# Antibody design against a Companilactobacillus bacteriocin immunity protein

The target was a bacteriocin immunity protein from Companilactobacillus, possibly a single domain of it.

Target sequence: MKKEAKLDLINNLLNELNSTLDNKDAKNFVFIAYSVINKPEKISMRVKEIPDALDELDRNFIALSQNDYHFSDESMKVYRQLRKLALSKFGHGWGGLIAAKLW

Starting antibody Fv, numbered sequentially along each chain: VH: EVQLVESGGGLVQPGGSLRLSCAASEFTFSSYLMSWVRQAPGKGLEWVSVITTSGSTKYADSVKGRFTISRDNSKNTLYLQMNSLRAEDTGVYYCAREFFGRLDYWGQGTLVTVSS VL: DIQMTQSPSSLSASVGDRVTITCQASQDVIRFLNWYQQKPGKAPKLLIFDATSLQTGVPSRFSASGSGTDFTFTISSLQPEDIATYYCHQGYSNPSTFGQGTRLEIK

Predicted structure:
Amino acid sequence: MKKEAKLDLINNLLNELNSTLDNKDAKNFVFIAYSVINKPEKISMRVKEIPDALDELDRNFIALSQNDYHFSDESMKVYRQLRKLALSKFGHGWGGLIAAKLW
Amino acid sequence: EVQLVESGGGLVQPGGSLRLSCAASEFTFSSYLMSWVRQAPGKGLEWVSVITTSGSTKYADSVKGRFTISRDNSKNTLYLQMNSLRAEDTGVYYCAREFFGRLDYWGQGTLVTVSS
Amino acid sequence: DIQMTQSPSSLSASVGDRVTITCQASQDVIRFLNWYQQKPGKAPKLLIFDATSLQTGVPSRFSASGSGTDFTFTISSLQPEDIATYYCHQGYSNPSTFGQGTRLEIK
């Protein structure tokens, strides 16, 4: 998958995820992830931001769930799609196990 | 450049029905949230409805139960089925593309007139 | 629902003037606040998104500030082509809502 197409898919999934959330902190965390990814001017640099931005999003969502926020089925579905596209840095281990605990 | 073209507006009697279409081009339609926004003559903008990429929908209270938003991703087309039309539904109806809460591209609008 | 209160409702100014429009949200919308320009007979056009960011191709005389509930839109030096109605809009939660608009005219 070309870098531009991957970036577009990630950004659109972040957009979809934002639309499914009803919690101010959760929406802010998604907005921050989007902003960090798209801050560099060059697409090649934006793609390099994706792994760390999604890792931080995962940590923030885990913290929300531990503080009694319940993610909707729609949010869970979109987040799983986003994770499937996430770079191999999260792997099947950390990202997969933690996301399963969130839902 | 993103293009959105509405059609299907017209004159209809109160209680009637009308179906609006919005043809989309120059972007990956299936990947974006799409919205309808209306504007009564001489008045401001009123959000009507949004549909997500997966087909989930939300509506303004003023149209719930009467209007149905839908999309056909194979035809790059957004629809608004309007039933039980009232005089206060009169206005220009715009389709718009939504991204992180902003409506970044708008169609030209189509006029709906509900009059006896 | 989140109510958006825009001020003033109408404004008359001369070319070269600094124009300021304010928008207040009834609830915290963080930075999900947008500004649109609508010229007579035309569809709205996005000018500013995320409270302060200019859309591509928008002249630098347009700017905005604010976060949370209080937002300001500014035209630093009014031009004849800026005759329009301006709307603020919260995209934080559905139903998304618009201010009532500010009609800007040239003296």

Every structure and binding outcome here came from computation rather than experiment.

## VL CDR1 and VH CDR3

The predicted effect of swapping VL phenylalanine 32 to isoleucine was negative. The ring had lain against target Asn18 and Phe31, whereas isoleucine reached only Phe31. A smaller, branched side chain probably covered this surface less well.

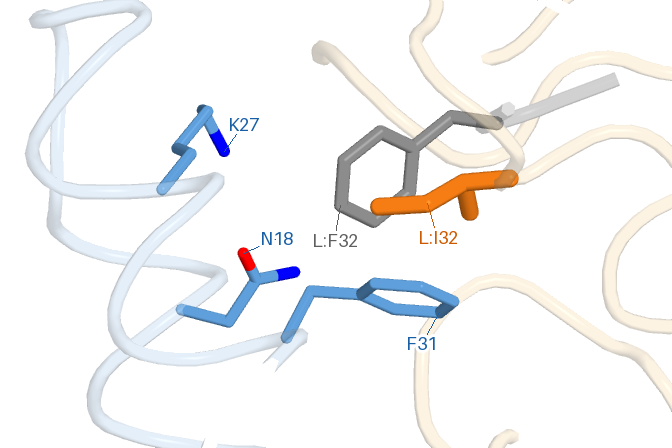
VL phenylalanine 32 to isoleucine near target Asn18, Lys27 and Phe31, with the old side chain gray, the new one orange and target residues blue. Throughout, dashed lines are the polar contacts of just the one model drawn; the text counts only contacts that most of the models share.

Following the swap of VH glycine 101 to proline, the complex showed impaired binding in the model. Glycine had grazed target Asn18, and proline merely brushed Asn15. Nearby, VH Glu98 lost its backbone hydrogen bond to target Asn15, suggesting that the rigid proline disturbed the loop.

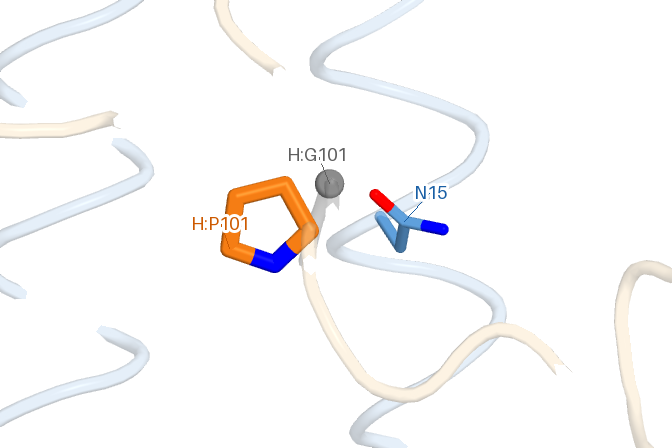
VH glycine 101 to proline near target Asn15, with the old binder laid onto the new pose.

With VL isoleucine 30 changed to leucine, the antibody was predicted to bind more tightly. Both isomers rested against target Lys24, whose long stem offers a nonpolar surface. VH Ser54 gained a hydrogen bond to target Glu16, but had done so in both earlier mutants too, so the contacts left the gain unexplained. This mutant became the parent sequence.

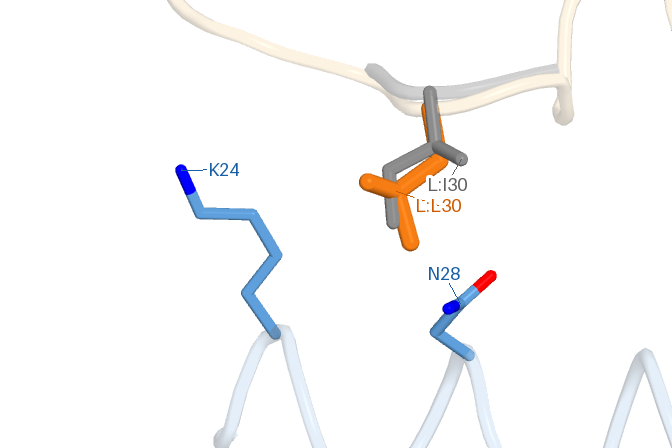
VL isoleucine 30 to leucine near target Lys24 and Asn28.

Swapping VH glycine 101 to serine together with VL leucine 30 to phenylalanine had a strongly negative effect on computed binding. Serine formed a hydrogen bond to target Asn18, and phenylalanine still met Lys24. However, VH Phe99 came away from target Asn11 and Asn15, and VH Ser56 lost its bond to Glu74. Either swap could have shifted the fit, and the parent sequence was kept.

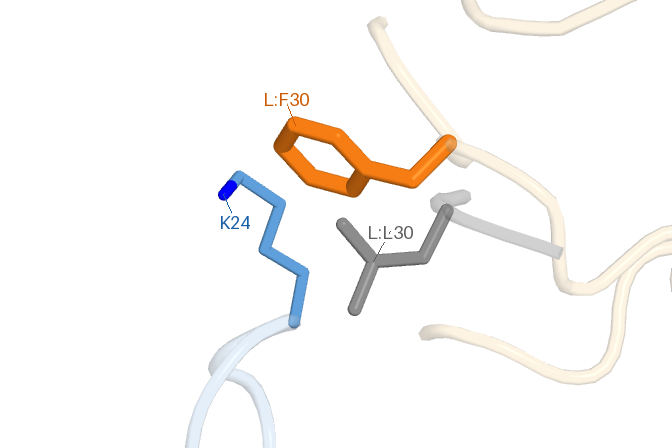
VL leucine 30 to phenylalanine near target Lys24, with the old binder laid onto the new pose.

After VH phenylalanine 100 was changed to serine, predicted binding was severely impaired. Phe100 had nestled among target Leu14, Asn15, Asn18, Val30, Phe31 and Tyr34, with a backbone hydrogen bond to Asn15. The mutant could not be placed reliably on the target. A small polar side chain presumably left this largely hydrophobic patch unfilled.

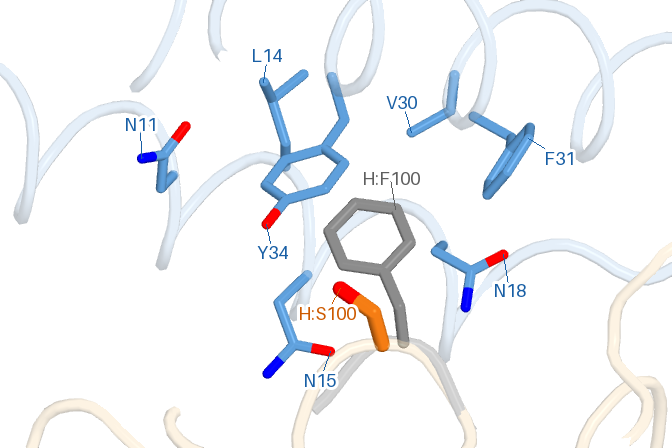
VH phenylalanine 100 to serine, laid onto the earlier design's pose among target Asn11, Leu14, Asn15, Asn18, Val30, Phe31 and Tyr34.

The mutant combining VH threonine 53 to glycine and VH phenylalanine 100 to proline was predicted to bind far more loosely. Again, no trustworthy arrangement of the complex emerged. Glycine removed a side chain that had touched and hydrogen-bonded to target Glu16, while proline removed the ring at 100. Given the serine result, losing that ring may have sufficed, although this pair could not show it.

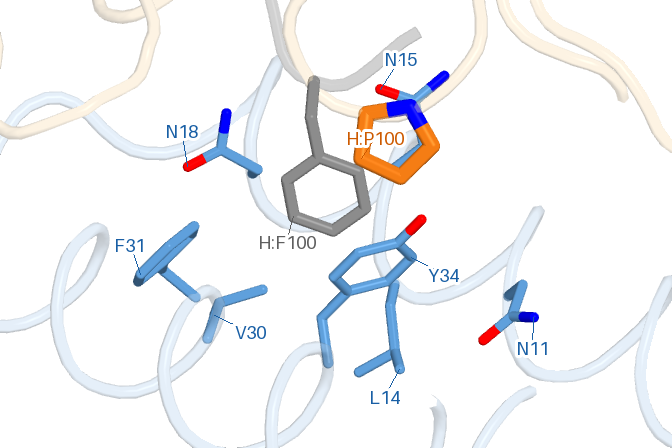
VH phenylalanine 100 to proline among target Asn11, Leu14, Asn15, Asn18, Val30, Phe31 and Tyr34.

## The CDR1 loops and VL CDR2 and CDR3

The modelled effect of VH leucine 33 to isoleucine, paired with VL asparagine 94 to tyrosine, was positive. In the parent sequence, VH Leu33 had only skimmed target Asn15, Glu16 and Ser19, but isoleucine settled against Asn15. VL Asn94 had made no lasting contact, and the longer tyrosine just reached target Ser19. Either could have improved the fit, and both were carried forward.

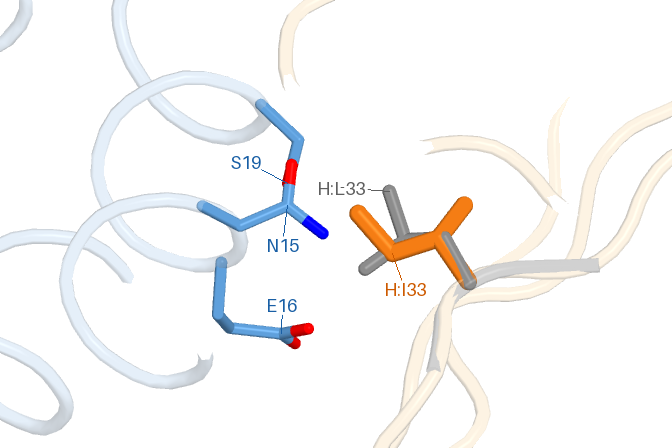
VH leucine 33 to isoleucine near target Asn15, Glu16 and Ser19.

Following the swaps of VH serine 31 to arginine and VL aspartate 50 to asparagine, predicted binding was essentially unchanged. Arginine kept serine's contact with target Asn12, reached Leu9 and formed a salt bridge with Asp8. Asparagine lay against target Phe31 as aspartate had, while VL Arg31 lost its hold on target Asn28 and Phe31. Gains and losses may have cancelled, or the salt bridge may have added little, as is common on protein surfaces. Neither swap was kept.

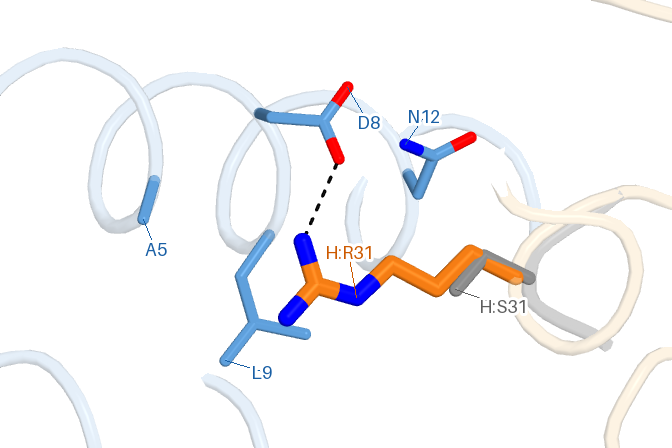
VH serine 31 to arginine near target Ala5, Asp8, Leu9 and Asn12.

With VL arginine 31 changed to leucine and VL tyrosine 92 to phenylalanine, the antibody was expected to bind much like the parent sequence. Leucine gave up arginine's hydrogen bond to target Asn28 and only grazed Phe31. Phenylalanine preserved the packing against target Lys24 and Lys27 and the backbone bond to Lys27. Neither the arginine nor the tyrosine hydroxyl appeared essential, but the parent sequence stayed in place.

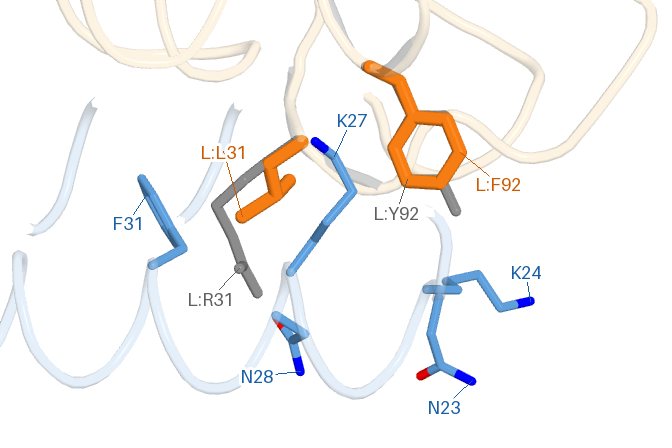
VL tyrosine 92 to phenylalanine and arginine 31 to leucine near target Asn23, Lys24, Lys27, Asn28 and Phe31.

## The CDR3 loops and the VH loops beside them

The effect of VH phenylalanine 99 to histidine on predicted binding was strongly negative. Histidine touched the same target residues, Asn11, Asn15 and Tyr34, and even added a hydrogen bond to Tyr34. Elsewhere, VH Thr53 lost its packing against target Glu16, and VL Arg31 its bond to Asn28. The local contacts did not explain so large a drop, but burying a more polar ring may have cost more than the new bond repaid.

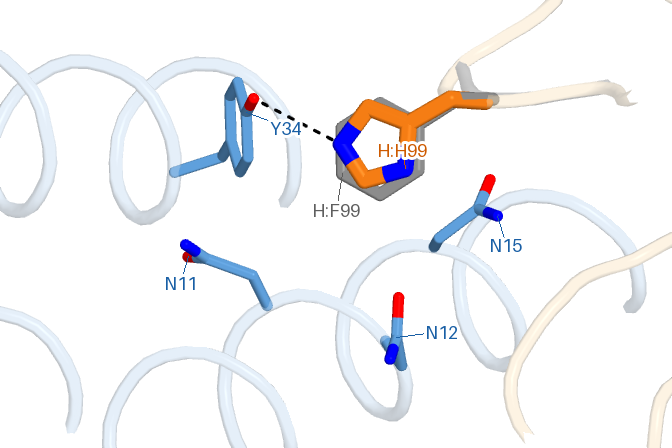
VH phenylalanine 99 to histidine near target Asn11, Asn12, Asn15 and Tyr34.

After VH threonine 53 was swapped to asparagine and VL tyrosine 92 to leucine, the complex showed improved binding in the model. Asparagine lacked threonine's backbone bond to target Glu16 but kept the other hydrogen bond and the packing. Beside it, VH Thr52 now pressed against Glu16 and VH Ser54 hydrogen-bonded to it, surrounding the carboxylate with polar partners. Leucine retained tyrosine's contacts with target Lys24 and Lys27, so a ring seemed unnecessary there. VL Phe32 no longer packed against target Asn18, apparently a tolerable loss. Neither swap could be credited alone, and both entered the parent sequence.

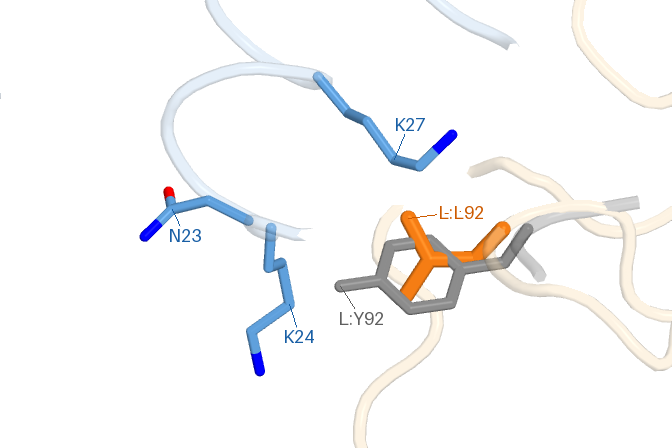
VL tyrosine 92 to leucine near target Asn23, Lys24 and Lys27.

With VH phenylalanine 99 changed to serine, the antibody was predicted to bind far more loosely. Serine lost target Asn11 and Tyr34 and scarcely reached Asn15. Taken with the histidine mutant, this suggested a need for both bulk and nonpolar character.

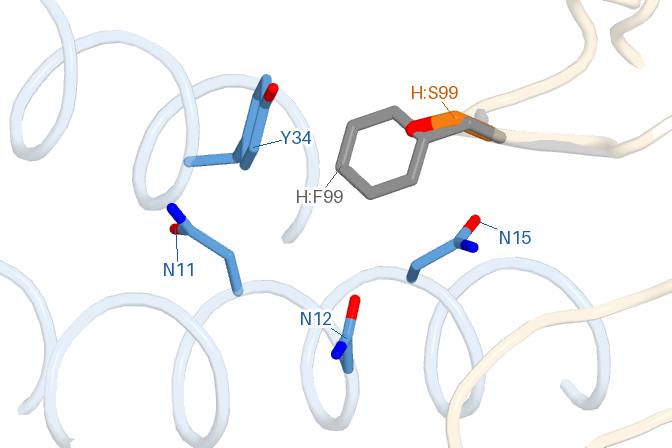
VH phenylalanine 99 to serine near target Asn11, Asn12, Asn15 and Tyr34.

Swapping VH serine 31 to alanine along with VH phenylalanine 100 to tryptophan had a strongly negative computed effect. Alanine still met target Asn12, and tryptophan kept all of phenylalanine's partners. Yet VH Glu98 lost its backbone bond to target Asn15, VH Phe99 left Asn11, and VH Asn53 lost its bond to Glu16. The larger ring may have displaced its neighbours, although a contribution from alanine could not be excluded.

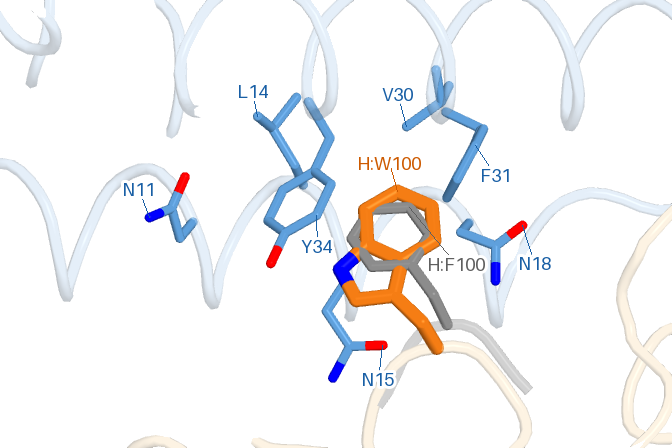
VH phenylalanine 100 to tryptophan among target Asn11, Leu14, Asn15, Asn18, Val30, Phe31 and Tyr34.

Following the swaps of VH phenylalanine 99 to aspartate and VL arginine 31 to serine, modelled binding was greatly impaired. Aspartate lost target Asn11 and made only glancing contact with Asn15 and Tyr34. The salt bridge from VL Asp28 to target Lys24 and a hydrogen bond from VL Tyr94 to Ser19 also disappeared. VL position 31 had no stable contact before or after, so the short, charged residue at 99 was the likelier cause.

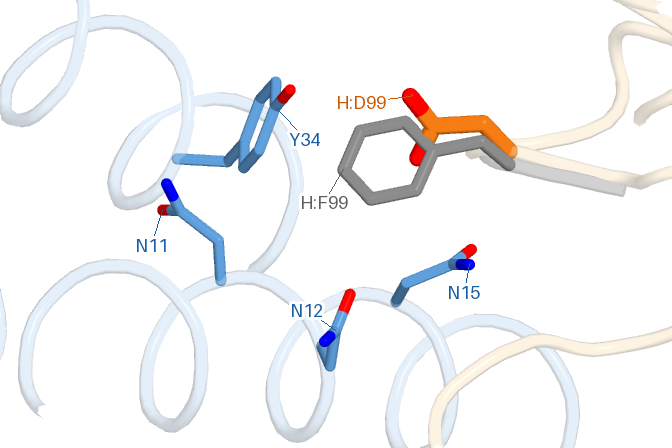
VH phenylalanine 99 to aspartate near target Asn11, Asn12, Asn15 and Tyr34.

The mutant carrying VH glutamate 98 to proline and VL leucine 92 to aspartate was expected to bind far more loosely. Proline preserved the backbone bond to target Asn15. Aspartate kept the backbone bond to target Lys27 and formed a salt bridge with Lys24, but gave up packing against both lysines. Meanwhile, VL Asp28 lost its own bridge to Lys24, and VL Tyr94 its bond to Ser19. One charge pair had seemingly replaced another at the expense of nonpolar contact, though proline might also have strained its loop.

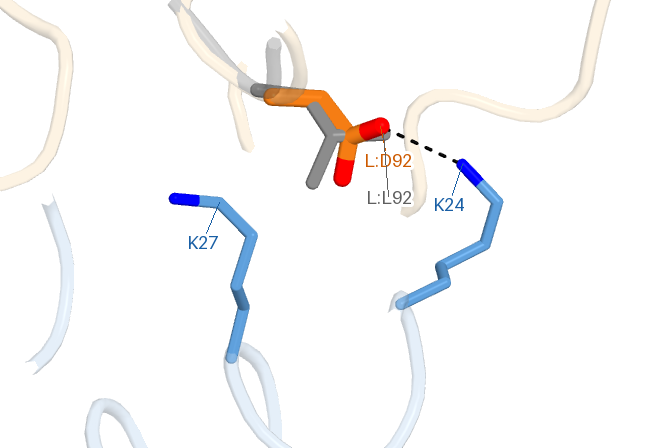
VL leucine 92 to aspartate near target Lys24 and Lys27.

The predicted effect of VH threonine 52 to histidine with VH lysine 58 to serine was negative. Threonine had touched and hydrogen-bonded to target Glu16, whereas histidine bonded to Ser19 instead. VH Asn53 also lost its bond to Glu16, and VL Asp28 its salt bridge to Lys24. Neither residue at 58 held a contact, so disruption around Glu16 was the more plausible explanation, and the parent sequence was retained.

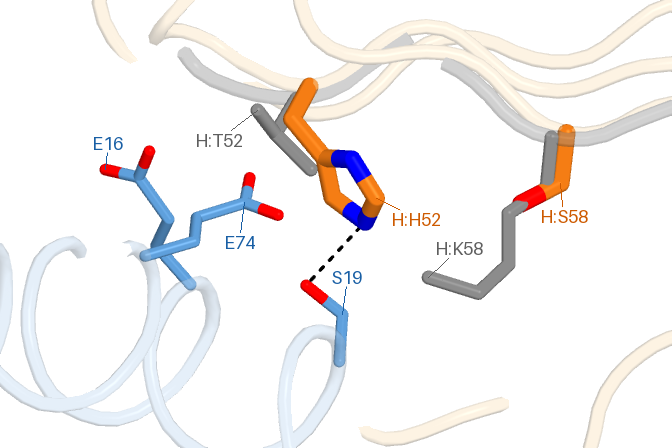
VH threonine 52 to histidine and lysine 58 to serine, with target Glu16, Ser19 and Glu74.

## The interface as a whole

The best design combined VH Ile33 and Asn53 with VL Leu30, Leu92 and Tyr94. It was predicted to bind far better than the starting antibody, with a confidently modelled interface.

Its sequence was: VH: EVQLVESGGGLVQPGGSLRLSCAASEFTFSSYIMSWVRQAPGKGLEWVSVITNSGSTKYADSVKGRFTISRDNSKNTLYLQMNSLRAEDTGVYYCAREFFGRLDYWGQGTLVTVSS VL: DIQMTQSPSSLSASVGDRVTITCQASQDVLRFLNWYQQKPGKAPKLLIFDATSLQTGVPSRFSASGSGTDFTFTISSLQPEDIATYYCHQGLSYPSTFGQGTRLEIK

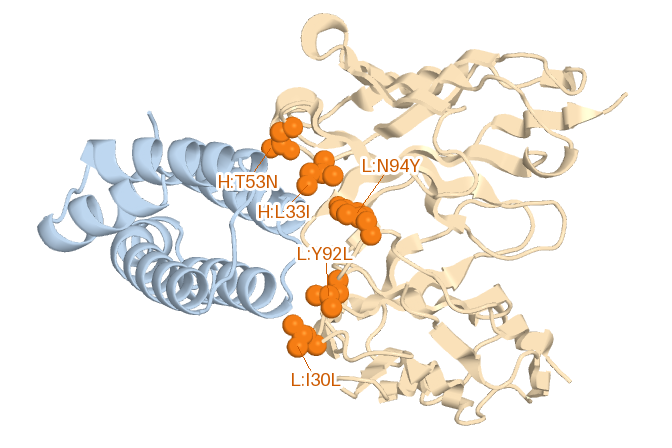
The whole final complex, with the target pale blue, the binder pale orange and side chains that differ from the start shown as orange spheres.

The predictions favored a pair of phenylalanines at the heart of the interface. VH Phe99 covered target Asn11, Asn15 and Tyr34, while VH Phe100 filled the patch around Leu14, Val30, Phe31 and Tyr34. Backbone hydrogen bonds from VH positions 98 and 100 held target Asn15, and glycine was preferred at VH 101.

Around that core, they favored compact polar residues at VH 52 to 54 for target Glu16, with VH Ser56 facing Glu74. The target's Lys24 and Lys27 were best served by nonpolar packing from VL Leu30 and Leu92, alongside the salt bridge from VL Asp28 to Lys24. Phenylalanine suited VL 32, against target Phe31. VH Ile33 against target Asn15 and VL Tyr94 against Ser19 were favored as a pair.

The predictions argued against small or polar residues at VH 99 and 100, and against proline at VH 101. Less certainly, because they came in double mutants, they disfavored tryptophan at VH 100, histidine at VH 52 and aspartate at VL 92. A new hydrogen bond or salt bridge was no guarantee of better predicted binding, especially when existing packing was lost.